Client: What kind of surface does my minibinder cover? Its target is a polymerase beta nucleotidyltransferase domain-containing protein.

The target sequence is: MITKNNTIKVMEFFLKYPERKFHLRELERLTKLSLPAVKNIVKKLEKEHLLKSKKSKILTSIYAIRNKKFIQLKRSYNIYTLFSVGFIDYLRDIYEEPEAIILFGSYSKGEDISISDIDIAIINSNHKEINYTIFERKLSRKITIYEIQLKKTEKDFLNTLANGIVMNGYLKILK

The starting binder is: SDSEEIEKAEKRKKRELKKLEKLVEKVKKKMEEEGSDEYEDQLLDLAIEKKEELKRTGDPQIYFEAEHILQDLLQ

Predicted structure:
């Protein structure tokens, strides 16, 4: 497991809650870092064009800048996090080596917000009763599993899957 | 029947889009009267993007995401 540095500990709140504002003292509480450390990290992330501060006489509010750099970083973070919490391995084991595991929807594009689902398709596998509550907590997202039989799937949804990310296995659409 | 399910989905999509259009207008009016900052402008743009995605997909989850953003802006 790669050890998280303090910059990532701060940035993760904006990656998980990209639509939120945070106050400096709130980030101090959430990260358990000192206020000077949080201030320095936020200043660094502002120079990187990932965050912006809005200062008033009373409060400093911080929010994510939803630019291309932020979205690309968030997409990479989303993919990494799915592997790092062990969710993909868990699905592979439970479904007994399915043909493919596909990530699709907003989470696959880094365009999700805090209430978005993580959309996962399991290709050509039998139904399984799954309790993934622990993974939902670790990922701070609701998970929706789609058990898909390719031969019964509409062309529009096949296009959706083809534009997703193959997290495990491979998707055979053409033959 | 499949034709009944398709008709229900289209009616829901139409209703959801109409609700989002009204919320967008309310937010725009609020922002015109009270002013807005870059953060609020960014969120409104995101909600409008999700409304356009709902037109293409009909996905109820997209509706909830857009509504969530717009309701936060109205607070």
């Amino acid at each position: 497991m790669i050890t998280k540095n303090n910059t990532i500990k701060v940035m993760e709140f904006f990656l998980k809650y990209p639509e939120r504002k945070f106050h400096l003292r709130e980030l101090e509480r959430l990260t358990k870092l000192s206020l000077p450390a949080v201030k320095n990290i936020v200043k660094k992330l502002e120079k990187e064009h990932l965050l912006k501060s809005k200062k008033s006489k009373i409060l400093t509010s911080i929010y994510a800048i939803r630019n291309k750099k932020f979205i690309q970083l968030k997409r990479s973070y989303n993919i990494y996090t799915l592997f790092s919490v062990g969710f993909i391995d868990y699905l592979r084991d439970i479904y007994e080596e399915p043909e493919a595991i596909i990530l699709f929807g907003s989470y696959s594009k880094g365009e999700d917000i805090s209430i978005s689902d993580i959309d996962i398709a399991i290709i050509n596998s039998n139904h399984k009763e799954i309790n993934y509550t622990i993974f939902e907590r670790k990922l701070s997202r609701k998970i929706t599993i789609y058990e898909i039989q390719l031969k019964k799937t509409e062309k529009d949804f096949l296009n959706t899957l083809a534009n997703g990310i193959v997290m495990n296995g491979y998707l055979k659409i053409l033959k | 029947s499949d034709s009944e399910e398709i008709e229900k989905a289209e009616k829901r999509k139409k209703r959801e889009l109409k609700k989002l259009e009204k919320l967008v207008e309310k937010v725009k009016k609020k922002m015109e009267e009270e002013g807005s900052d870059e953060y609020e402008d960014q969120l409104l743009d995101l909600a409008i993007e999700k409304k356009e995605e709902l037109k293409r997909t009909g996905d109820p989850q997209i509706y909830f995401e857009a509504e969530h953003i717009l309701q936060d802006l109205l607070q």

Consultant: It covers mostly loops and neighbouring strands, rich in charged side chains, with some exposed backbone and a hydrophobic patch at the target's Ile113 and Ile115. The binder meets them mainly with its second and third helices. All structures and outcomes here are computed, not measured.

Client: I only have budget for variants that improve binding. Does Asp37Trp qualify?

Consultant: It doesn't; predicted binding falls sharply. The binder's Asp37, in the loop before helix 2, lies against the target's Lys54 and forms a salt bridge with it. Tryptophan replaces that charge with a bulky ring, and the variant has no reliable placement on the target.

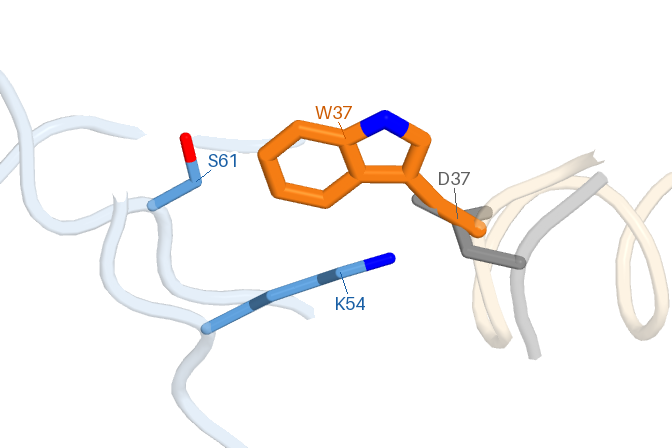
Asp37Trp is shown with the old side chain in gray, the new one in orange, and the target's Lys54 and Ser61 in blue. In every panel, a dashed line is a polar contact in that particular model; the text goes by what most predictions agree on, which may be fewer bonds.

Client: Would Tyr39Asp disrupt binding?

Consultant: Yes, severe disruption is predicted. Tyr39, on binder helix 2, hydrogen-bonds to the backbone of the target's Glu19 and rests against its Arg20, Lys21 and Tyr63. No dependable complex emerges with aspartate, which is probably too short to fill that space.

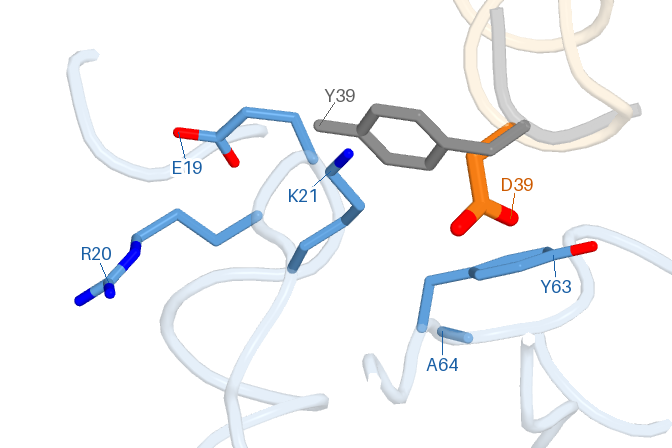
Tyr39Asp is laid onto the earlier design's pose, beside target residues Glu19, Arg20, Lys21 and Tyr63.

Client: True or false: with Gln42Lys, the binder no longer binds as well as the best design so far.

Consultant: True, it is predicted to bind far less well. Gln42, on binder helix 2, hydrogen-bonds to the target's backbone at Ala64 and Arg66, and also leans on Arg66. An amide can both donate and accept hydrogen bonds, whereas lysine's side chain only donates, which may be why the binder's position becomes uncertain.

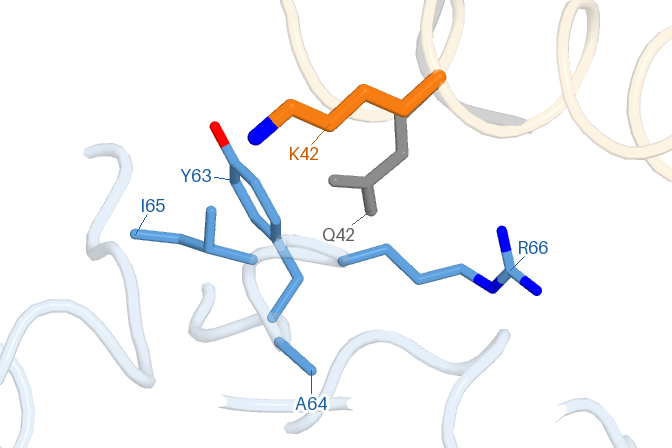
Gln42Lys is overlaid on the earlier design's pose, with target residues Tyr63 through Arg66.

Client: Does Asp37His strengthen binding?

Consultant: No, modelled binding gets much weaker, with no clear bound arrangement. Histidine is smaller and more polar than tryptophan, but it too lacks a negative charge for the target's Lys54. That suggests the lost salt bridge matters more than bulk.

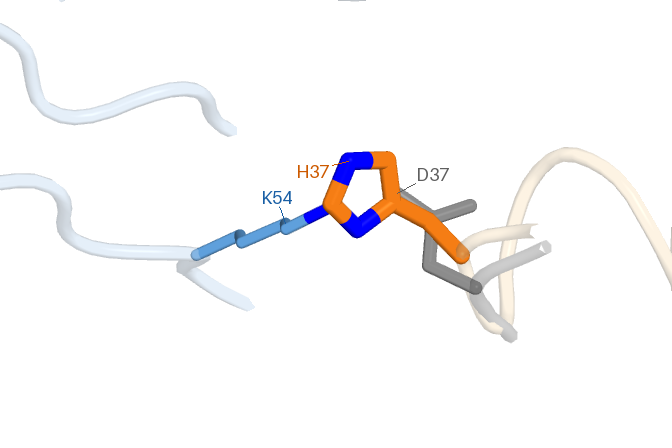
Asp37His appears beside the target's Lys54.

Client: Is it true, as my colleague thinks, that Tyr39Glu binds more poorly than the best design so far?

Consultant: Yes, far more poorly in the prediction, and its contacts cannot be assigned. Glutamate reaches further than aspartate, yet the target's positive Arg20 and Lys21 rescue neither acid. The site seems to prefer tyrosine's broad ring and its hydrogen-bond donor.

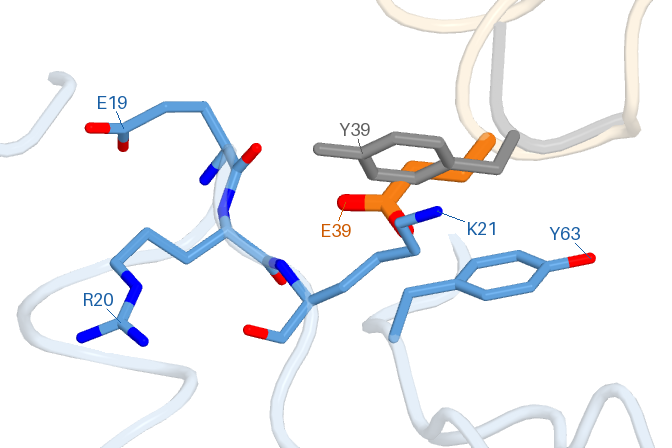
Tyr39Glu is laid onto the earlier design's pose, among target residues Glu19, Arg20, Lys21 and Tyr63.

Client: Leu43His: good idea or bad idea for binding?

Consultant: Bad idea; predicted binding drops. Leu43, on binder helix 2, sits against the target's Glu19. Histidine might seem a natural partner for glutamate, but no trustworthy fit results. Leucine may suit the nonpolar stem of that side chain better than a polar ring does.

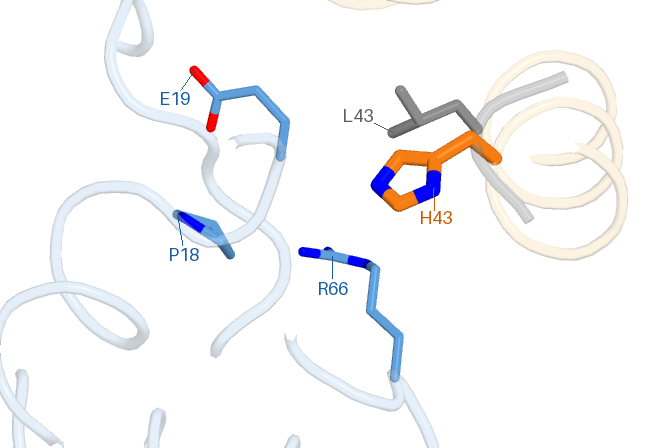
Leu43His is shown with target residues Pro18, Glu19 and Arg66.

Client: Does Leu43Tyr earn a place in my budget?

Consultant: It doesn't; computed binding goes down. Leucine's contact with the target's Glu19 again gives way to an uncertain placement. With both histidine and tyrosine falling short, I suspect rigid rings fit poorly here. The starting binder remains the best design so far.

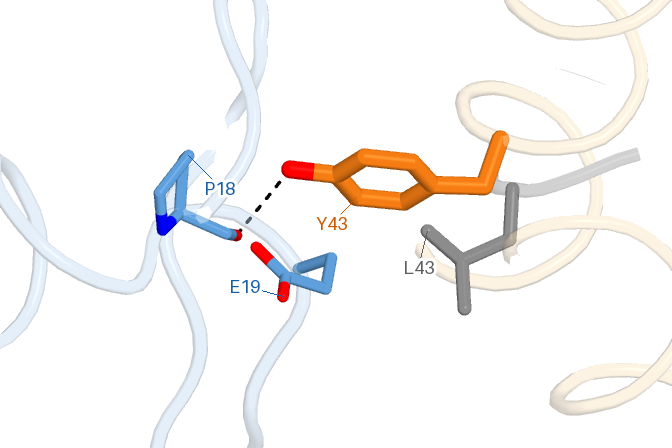
Leu43Tyr appears beside the target's Pro18 and Glu19.

Client: Would Asp72Met disrupt binding?

Consultant: No, it greatly enhances predicted binding. Asp72, on binder helix 3, has no lasting contact with the target, while methionine settles against the target's Glu19. The edit probably helps both by adding a flexible nonpolar contact and by removing a negative charge near that glutamate, though the two effects can't be separated. Asp72Met is carried forward.

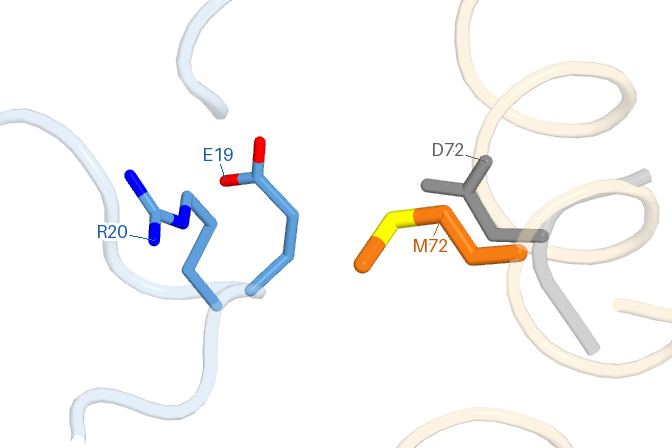
Asp72Met is shown with the target's Glu19 and Arg20.

Client: True or false: adding Gln42Met leaves binding weaker than with Asp72Met alone.

Consultant: True, it is expected to be much weaker, and the way it docks is unresolved. In the best design so far, the binder's Gln42 touches the target's Ile65 and Arg66 while keeping its backbone hydrogen bonds. Methionine is similar in size but has no amide, so filling the space is apparently not enough.

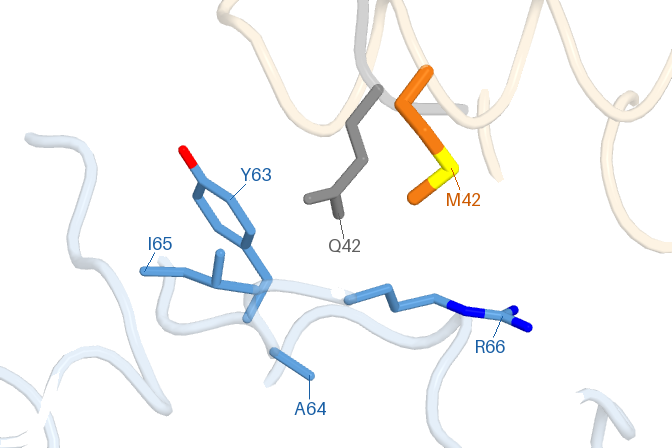
Gln42Met appears alongside target residues Tyr63 through Arg66.

Client: Does Tyr39Asp strengthen binding now that the binder carries Met72?

Consultant: No, predicted binding again gets far weaker, without a convincing complex. The gain from Met72 does not appear to cover the loss of tyrosine's hydrogen bond and its fit against the target's Arg20, Lys21 and Tyr63.

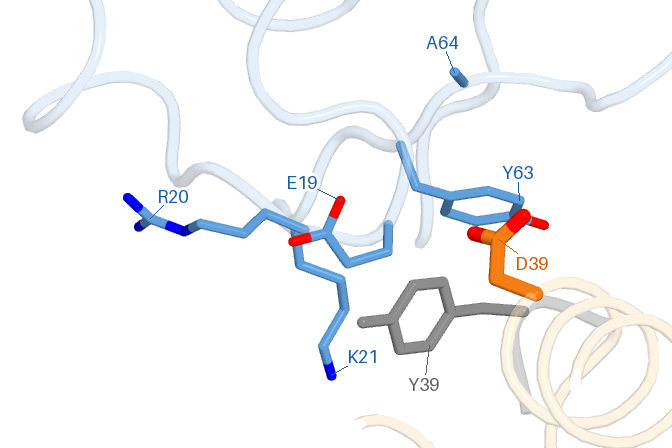
Tyr39Asp is superimposed on the earlier design's pose, near target residues Glu19, Arg20, Lys21 and Tyr63.

Client: My colleague thinks Asp41Glu binds more poorly than the best design so far. Is that so?

Consultant: No, modelled binding is comparable. Position 41 is on binder helix 2, but neither acid keeps in touch with the target. A slightly longer side chain with the same charge presumably changes little, and the edit is not kept.

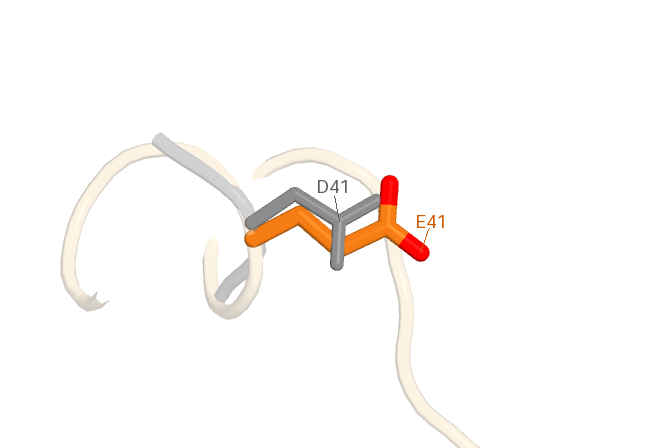
Asp41Glu is shown with no target residue close enough to draw.

Client: And His68Tyr, good idea or bad?

Consultant: Neither, really; predicted binding holds steady. His68, on binder helix 3, rests on the target's Ile115. Tyrosine keeps that contact and also reaches the target's Glu19 and Ile113. The contacts don't explain why this brings no gain. Histidine stays.

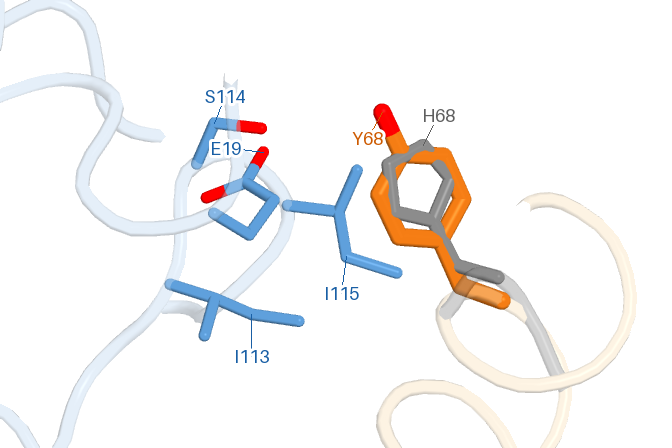
His68Tyr appears with target residues Glu19, Ile113, Ser114 and Ile115.

Client: Does His68Leu qualify for my budget?

Consultant: It doesn't; expected binding goes down. Leucine still meets the target's Ile115, so the contacts alone don't account for the drop. Since histidine and tyrosine fare alike, a flat ring may suit this spot better than a branched aliphatic side chain.

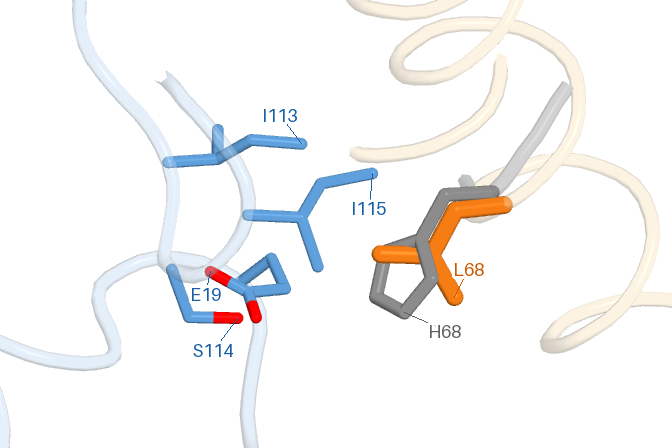
His68Leu is shown with target residues Glu19, Ile113, Ser114 and Ile115.

Client: Would Leu46Trp disrupt binding?

Consultant: No, it enhances predicted binding. Leu46, on binder helix 2, touches only the target's Arg66, whereas tryptophan spans its Pro18, Glu19, Arg66 and Ile113. The broad indole probably helps by bridging separate target loops.

Elsewhere, the binder's Glu53 gains a salt bridge to target Lys109, its Glu65 a hydrogen bond to target Ser106, and its His68 a contact with target Ile113, all of which may contribute. Leu46Trp joins Asp72Met in the best design so far.

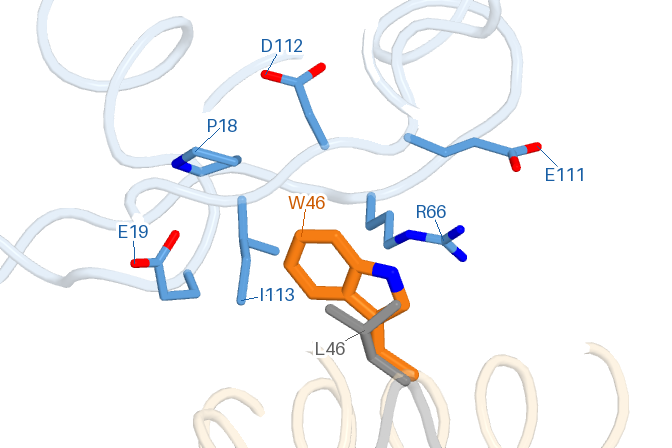
Leu46Trp appears among target residues Pro18, Glu19, Arg66 and Glu111 through Ile113.

Client: True or false: with Gln42Lys added, that design no longer binds as well.

Consultant: True, predicted binding is far weaker, and the binder cannot be placed with confidence. Even with Trp46 and Met72, it seems to depend on glutamine's hydrogen bonds to the target's backbone at Ala64 and Arg66. Lysine's positive charge may also be unwelcome beside that arginine.

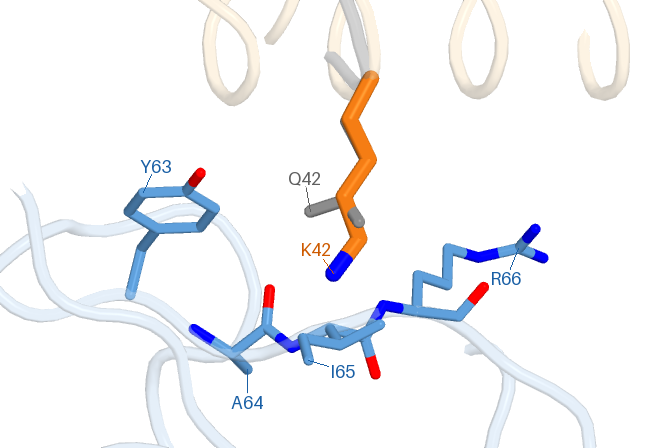
Gln42Lys is laid onto the earlier design's pose, beside target residues Tyr63 through Arg66.

Client: Which design is best overall?

Consultant: The Leu46Trp/Asp72Met variant. Its predicted binding is far better than the starting binder's, and its interface is modelled with confidence.

Its sequence is: SDSEEIEKAEKRKKRELKKLEKLVEKVKKKMEEEGSDEYEDQLLDWAIEKKEELKRTGDPQIYFEAEHILQMLLQ

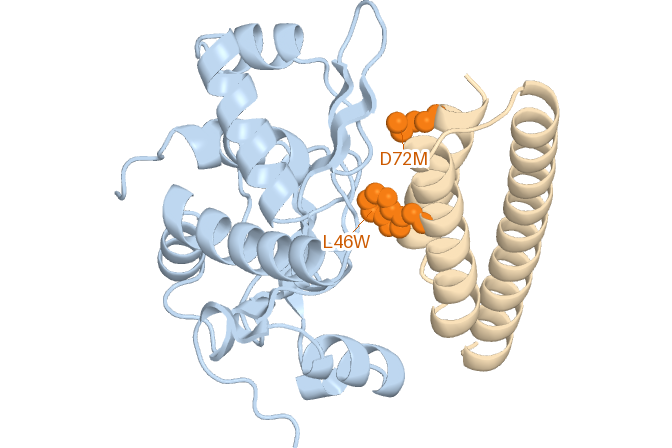
The whole final complex shows the target in pale blue and the binder in pale orange, with the Leu46Trp/Asp72Met side chains as orange spheres.

Client: So what does this target want from a binder?

Consultant: The predictions favor keeping three binder anchors: an acidic Asp37 for the target's Lys54, Tyr39 with its ring and hydroxyl for the target's Glu19 to Lys21 loop and Tyr63, and the Gln42 amide for the target's backbone at Ala64 and Arg66.

Around these, they favor nonpolar contact near the target's Glu19, supplied by the binder's compact Leu43, broad Trp46 and flexible Met72, plus a histidine or tyrosine ring at binder position 68 over the target's isoleucines. The binder's Glu38 and Glu49 form salt bridges with target Lys52 and Arg66 respectively, though no variant tests their worth, while binder position 41 accepts either acid.

On the binder, the predictions argue against losing the charge at 37, putting an acid at 39, replacing the amide at 42, using histidine or tyrosine at 43 or leucine at 68, and leaving aspartate at 72.